User: The target is a 2Fe-2S ferredoxin from Alteromonadaceae: MTIIKYVDAENNVTEVEAETGESIMSLAVNNMVDGIVGECGGAQACATCHCYLDNKYAKHFSEMSEMEEAMLESAPQRTETSRLSCQLMLKDDTPDIEVSLPSSQY

The starting nanobody, numbered sequentially along its chain, is: QVQLQESGGGLVEAGGSLRLSCLGSGLVSTLYMMGWFRQAPGKEREFVASIRIADGSTNYADSVKGRFTISRDNAKNTVYLQMSSLKPEDTAVYYCAGARIGERKVWGQGTQVTVSS

The predicted pose of the binder on its target:
């Protein structure tokens, strides 16, 4: 069973069993993980599902779209590894993934 | 502010049933999800079940699927956890939690569930 690890800014780890067809965002919200909000429900109209995805995991997900990149410009703690977690879709062959969370989504 | 108060815990024999209640008060309109976590002695607090306030959709930990049911009464701001086919492994303090936008979860004080063999 694939495990998704959410590491917050204080290095607390929350592990959640992955479900195929869920995004990293929806999995977190459904399991009440702090630090991911997703106010727009994944419509790419907000940046409150902001997370950091290490480059070693990038090949398992689709590339950042122009819409995702534009929304990330409004994310307060954007870095080179920033992604919108609603765009990170889990598949049957996804390995264990670790994402880090910013200290604030605002 | 939001306050959560659990009730309904107790001692039950294996195979038995209990219903936990979580009453929300205060600024409950700020909650978009409510749910249950549990903490057994010497273990970390773990997710049990959640329910989305807007549409009533539910999620469960694999260890309780088919045995526990979360539900809610919107008129009373109350969430329930119906537990059946209880096992000694279900022994824990059960905590109600509420998720708020942009803030950490709010927690109740917990209610003890003890399942004897």
């Amino acid at each position: 069973m694939t495990i998704i690890k959410y590491v917050d800014a204080e290095n607390n780890v929350t592990e959640v069993e992955a479900e195929t067809g869920e995004s990293i965002m929806s999995l977190a919200v459904n399991n009440m993980v702090d630090g991911i909000v997703g106010e727009c429900g994944g419509a790419q109209a907000c940046a409150t599902c902001h997370c950091y995805l290490d480059n070693k995991y990038a090949k398992h997900f689709s590339e950042m779209s122009e819409m995702e990149e534009a929304m990330l410009e409004s994310a307060p703690q954007r870095t080179e590894t920033s992604r919108l977690s609603c765009q990170l879709m889990l598949k049957d062959d996804t390995p264990d993934i670790e994402v880090s969370l910013p200290s604030s989504q605002y | 502010q939001v306050q959560l108060q659990e009730s309904g815990g107790g001692l039950v024999e294996a195979g038995g049933s209990l219903r936990l209640s979580c009453l929300g008060s205060g600024l409950v309109s700020t909650l978009y999800m409510m749910g249950w976590f549990r903490q057994a002695p010497g273990k970390e607090r773990e997710f049990v079940a959640s329910i989305r306030i807007a549409d009533g959709s539910t999620n469960y930990a694999d260890s309780v699927k088919g045995r526990f049911t979360i539900s809610r009464d919107n008129a009373k701001n109350t969430v329930y956890l119906q537990m059946s086919s209880l096992k000694p492994e279900d022994t824990a303090v059960y905590y109600c939690a509420g998720a708020r936008i942009g803030e950490r979860k709010v927690w109740g004080q917990g209610t003890q569930v003890t399942v004897s063999s």

Where do they meet?

Model: The site includes the target's helical V29, N30 and N31, loop residues M32, D34 and V37, and acidic E10 and E19. The binder's M33, F37 and S50 gather around target M32, while its R104 and K105 pair with target D34. Every structure and binding outcome here is computed, not measured.

User: The binder's I101, in CDR3, rests against target V37. What does I101T do?

Model: Predicted binding is unchanged, so the starting design remains the baseline. Threonine touches target Y106 instead, perhaps trading one modest contact for another.

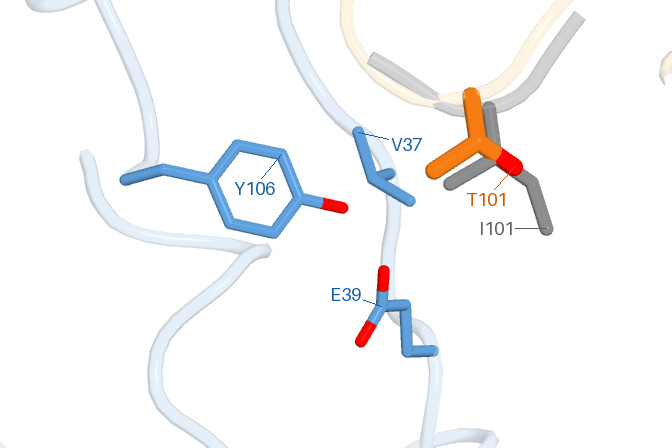
I101T near target V37, E39 and Y106, with the old side chain gray, the new one orange and target residues blue. Throughout, dashed lines are the polar contacts of just the one model drawn; the discussion ignores those that don't recur across predictions.

User: And G35A with K105H? G35 in CDR1 grazes target M32, while K105 hydrogen-bonds to the M32 backbone and forms a salt bridge with D34.

Model: This mutant underperforms badly in silico, with no reliable pose. Histidine lacks lysine's reach and dependable charge, and alanine may crowd the binder's core. Either could be responsible.

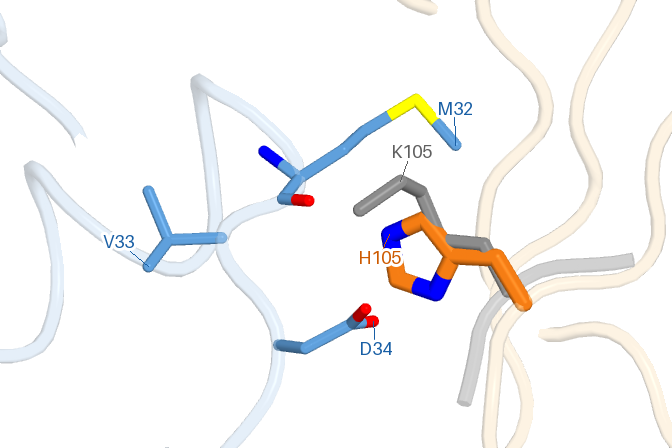
K105H overlaid on the baseline pose, by target M32, V33 and D34.

User: N59 in CDR2 lies against target N30. What about N59H?

Model: It is a better predicted binder and becomes the baseline. Histidine keeps the N30 contact and adds a hydrogen bond to target E19, which plausibly explains the gain.

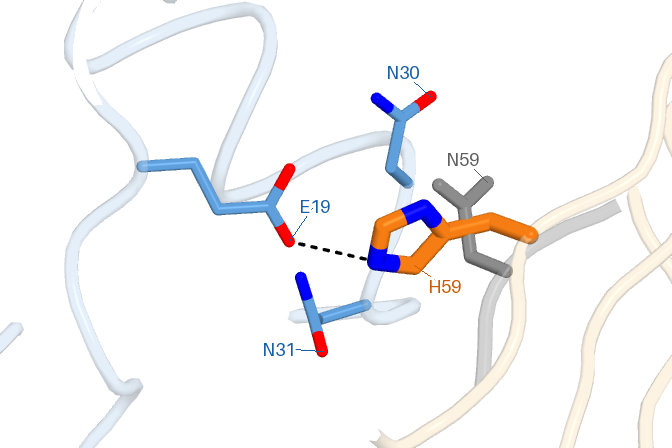
N59H with target E19, N30 and N31.

User: How do R52T, A97Y and G98N fare together? R52 skims target V29 and N30, and the other two skim M32.

Model: Predicted binding is sharply reduced, and no convincing complex emerges. Enlarging two small residues at the base of CDR3 may leave too little room for target M32.

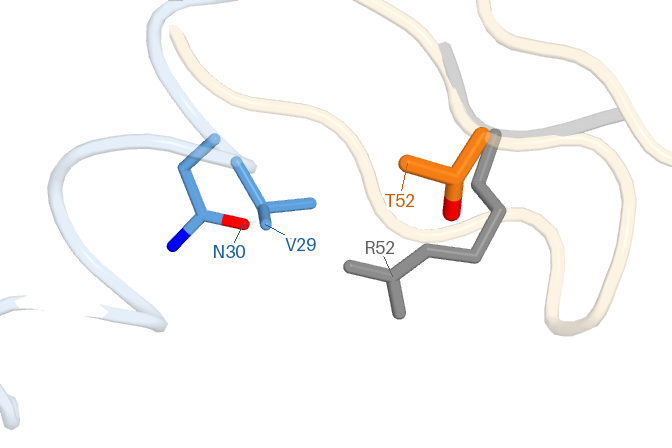
R52T overlaid on the baseline pose, by target V29 and N30.

User: Y32 in CDR1 lightly touches target I36 and V37. Does Y32F matter?

Model: The predicted effect is neutral, and the baseline stays. Phenylalanine makes no lasting contact, suggesting that the hydroxyl contributes little here.

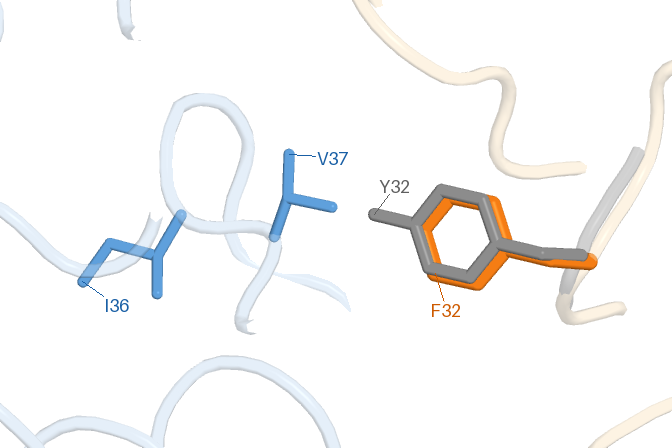
Y32F beside target I36 and V37.

User: What about S50A, E103D and K105Q? S50 hydrogen-bonds to the target's N30 backbone, E103 brushes D34, and K105 holds M32 and D34.

Model: The mutant is expected to be a weaker binder. It docks differently, with Q105 hydrogen-bonding to target S65 and the backbone of E66 and M67. Losing both the serine hydroxyl and the lysine charge may release the original site.

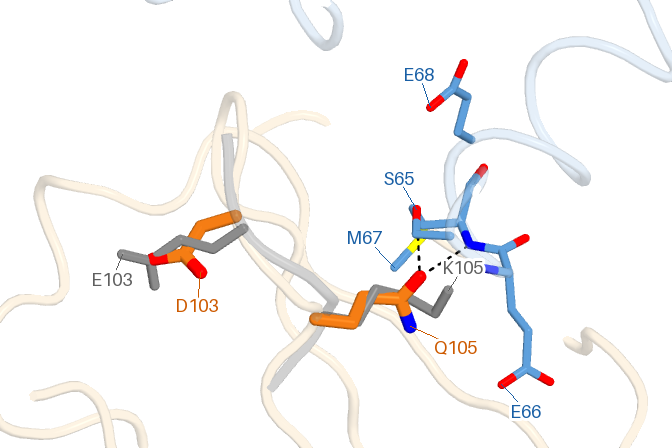
K105Q and E103D with target S65, E66, M67 and E68, the old binder overlaid on the new pose.

User: R52D reverses a charge that only just reaches target V29 and N30. What happens?

Model: Predicted binding is unchanged, so the baseline keeps R52. Aspartate makes no consistent contact, and the position seems peripheral.

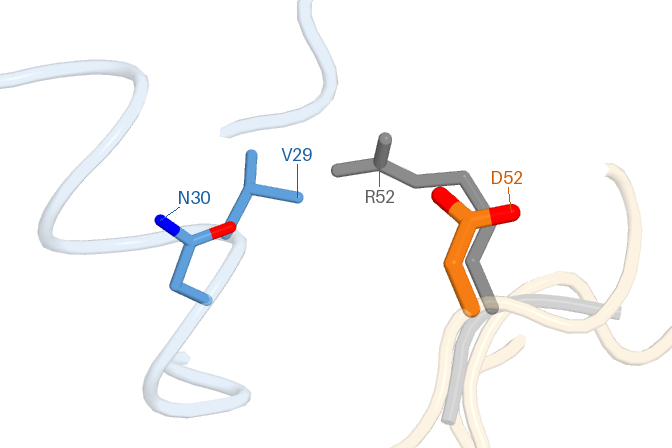
R52D near target V29 and N30.

User: And S50D, where serine bonds to the target's N30 backbone and touches M32?

Model: It underperforms in silico. The M32 contact survives, but the hydrogen bond disappears. Aspartate probably cannot replace serine as a donor, and it puts a charge beside a hydrophobic side chain.

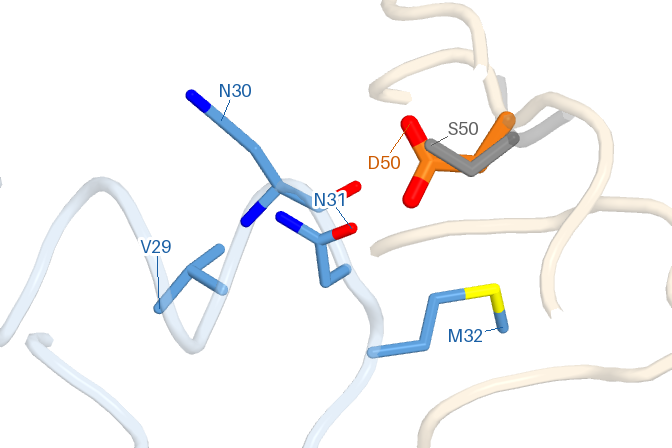
S50D with target V29, N30, N31 and M32.

User: What of I101K with G102R? I101 now touches target V37 and Y106, while G102 has no regular partner.

Model: Predicted binding is greatly improved, making this the baseline. K101 keeps both contacts and adds a salt bridge to target E39, while R102 lies against Y106. Long, positive side chains seem to suit this acidic, partly hydrophobic patch, though their separate shares are unknown.

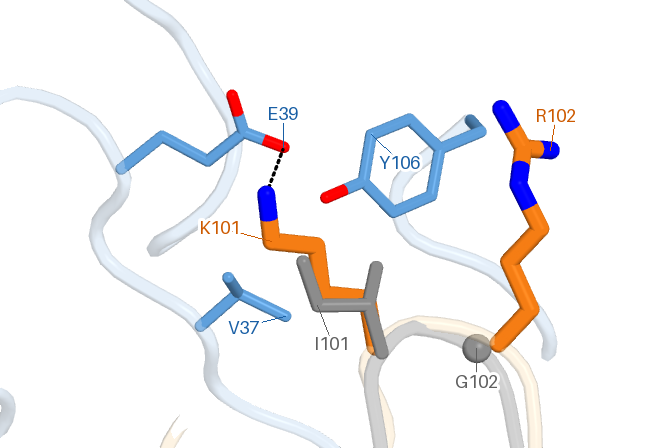
I101K and G102R with target V37, E39 and Y106.

User: How about R52F with K101L? R52 grazes target V29, and K101 contacts V37, E39 and Y106.

Model: This is a much poorer predicted binder. F52 settles against V29, but L101 loses the E39 salt bridge and the Y106 contact. Binder D62 also nears the like-charged target E19. The lost bridge is a likely contributor.

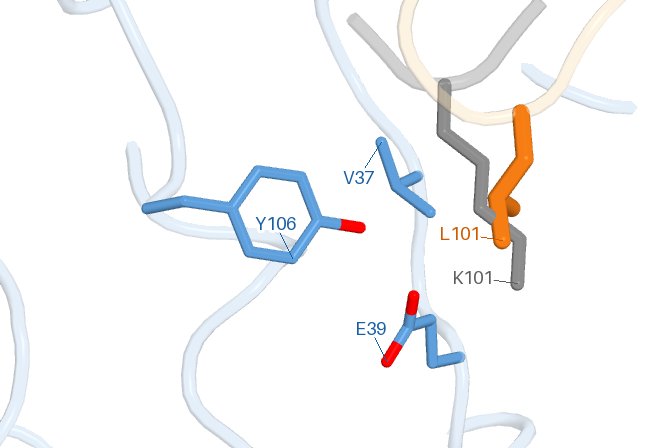
K101L with target V37, E39 and Y106.

User: And G35N, S50Q and R104I? G35 and S50 sit by target M32, and R104 forms salt bridges with D8, E10 and D34.

Model: The predicted effect is strongly negative, with no trustworthy pose. Isoleucine cannot pair with that acidic cluster, and the other mutations may crowd M32.

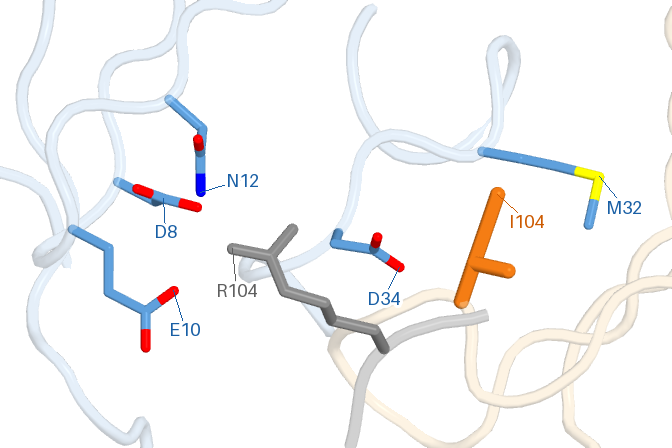
R104I overlaid on the baseline pose, by target D8, E10, N12, M32 and D34.

User: What about H59N, A99R and K101L? H59 bonds to target E19, A99 skims M32, and K101 pairs with E39.

Model: The mutant heavily underperforms in silico. R99 gains hydrogen bonds to the backbone of target V33 and I36, but these apparently cannot offset losing the E19 bond and E39 bridge.

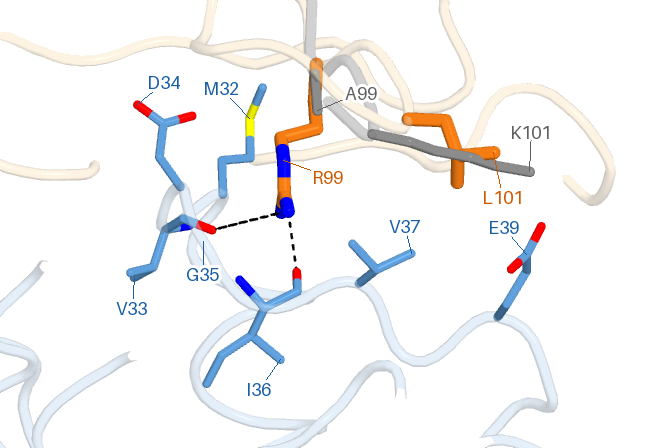
K101L and A99R with target M32, V33, D34, G35, I36, V37 and E39.

User: Suppose R102Y, R104K and K105Y come together? R102 touches target Y106, R104 the acidic cluster, and K105 both M32 and D34.

Model: A far weaker binder is expected. Y102 retains Y106, K104 retains D8 and E10, and Y105 lies along target M32, V33 and D34. However, both salt bridges to D34 vanish, and binder K101 stops packing against V37 and E39. Extra aromatic surface seems a poor substitute for charge pairing.

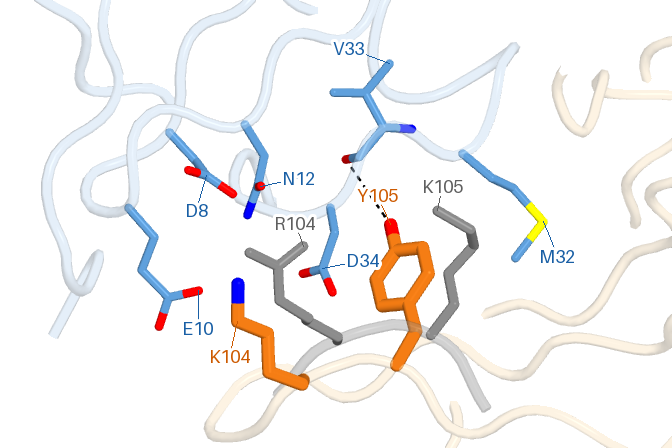
K105Y and R104K with target D8, E10, N12, M32, V33 and D34.

User: And H59N, A99K and R102G, whose current residues meet target E19, M32 and Y106, respectively?

Model: Predicted binding is much reduced. K99 gains a salt bridge to target D34, and binder K65 one to E19. Yet position 59 loses its hydrogen bond, and the unmutated K101 lets go of V37 and E39. R102 may help position its neighbor, though this mutant cannot establish that.

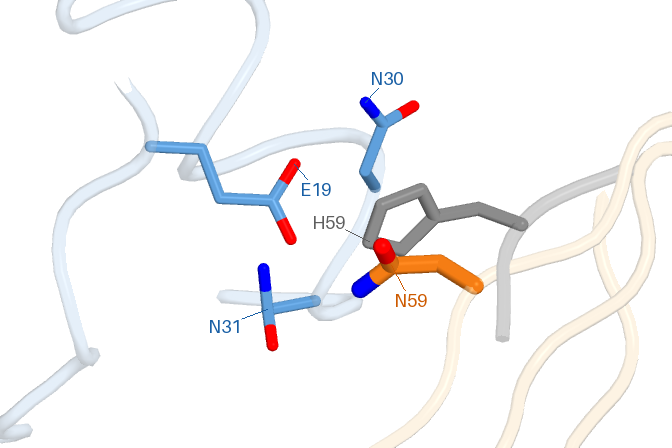
H59N with target E19, N30 and N31.

User: G35 and E103 make only glancing contact with target M32 and D34. What do G35A and E103L do?

Model: The predicted effect is severely negative, leaving no dependable pose. Such faint contacts do not explain it. Position 35 may lack room for even a methyl group, but E103L could also contribute.

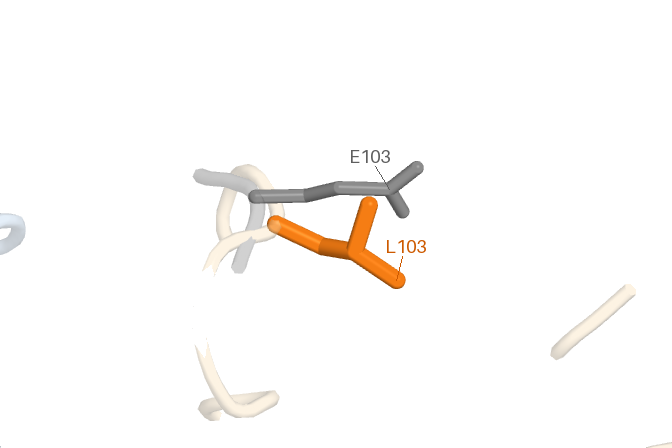
E103L overlaid on the baseline pose.

User: What about T30S, Y32F and A99S? T30 has no stable contact, Y32 now hydrogen-bonds to the target's I36 backbone, and A99 brushes M32.

Model: This mutant outperforms the baseline in silico and replaces it. Binder F32 packs against target V37, while both serines add no clear contact. H59 switches its hydrogen bond from target E19 to N30, and R104 loses its D34 bridge. The cause of the gain is unclear, especially as Y32F alone is neutral on an earlier baseline.

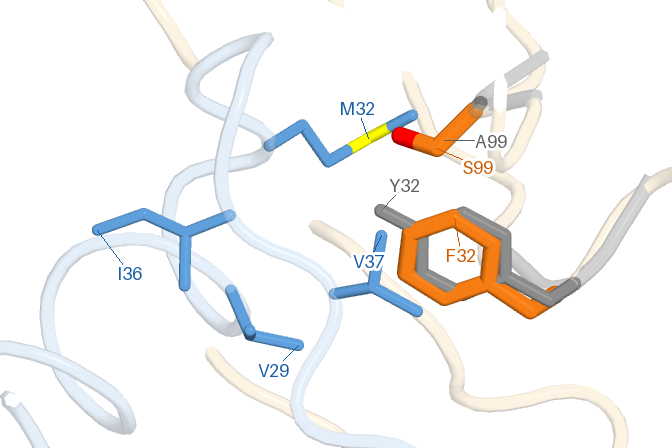
Y32F and A99S with target V29, M32, I36 and V37.

User: And F32L, G35A and S50I? F32 touches target V37, G35 skims M32, and S50 bonds to the N30 backbone.

Model: It is a far poorer predicted binder, without a credible pose. Isoleucine cannot make serine's hydrogen bond, and added bulk may obstruct target M32.

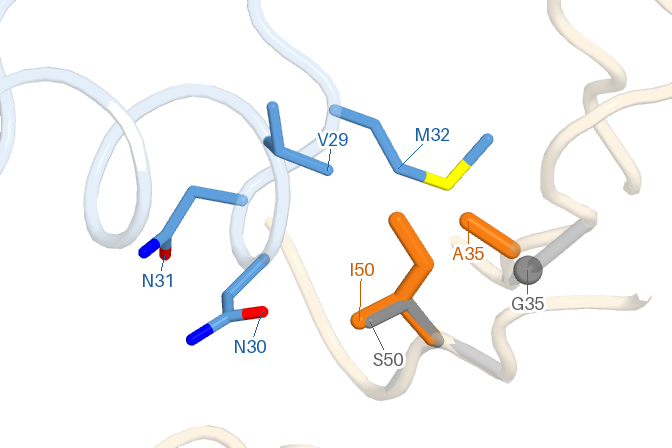
S50I and G35A overlaid on the baseline pose, by target V29, N30, N31 and M32.

User: Which design is best overall?

Model: The one carrying T30S, Y32F, N59H, A99S, I101K and G102R has a confidently modelled interface and far better predicted binding than the start: QVQLQESGGGLVEAGGSLRLSCLGSGLVSSLFMMGWFRQAPGKEREFVASIRIADGSTHYADSVKGRFTISRDNAKNTVYLQMSSLKPEDTAVYYCAGSRKRERKVWGQGTQVTVSS

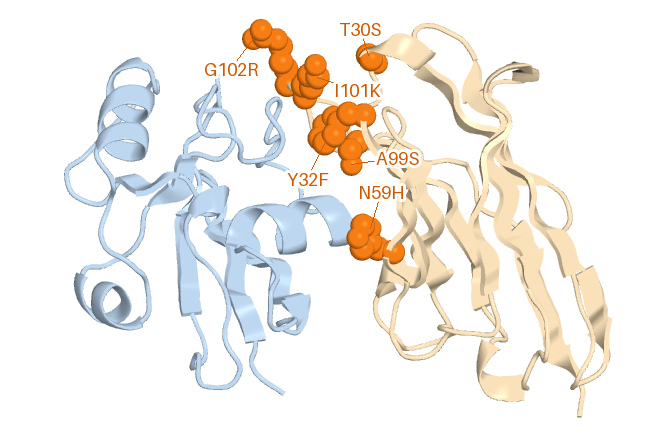
The final complex, with the target pale blue, the binder pale orange and side chains differing from the start as orange spheres.

User: What does this target want from a binder?

Model: The predictions favor a hydrophobic seat for target M32, built from binder M33, F37 and F47. Beside it, they favor a small hydrogen-bond donor at 50 and histidine at 59, both engaging target N30. In CDR3 they favor long, positive side chains: K101 for target E39 and V37, R102 for Y106, R104 for E10, and K105 for D34 and the M32 backbone.

They disfavor aspartate at 50 and mutants that strip those CDR3 charges. Every mutant enlarging binder G35 loses a reliable pose, though always alongside other mutations, so glycine is the cautious choice there.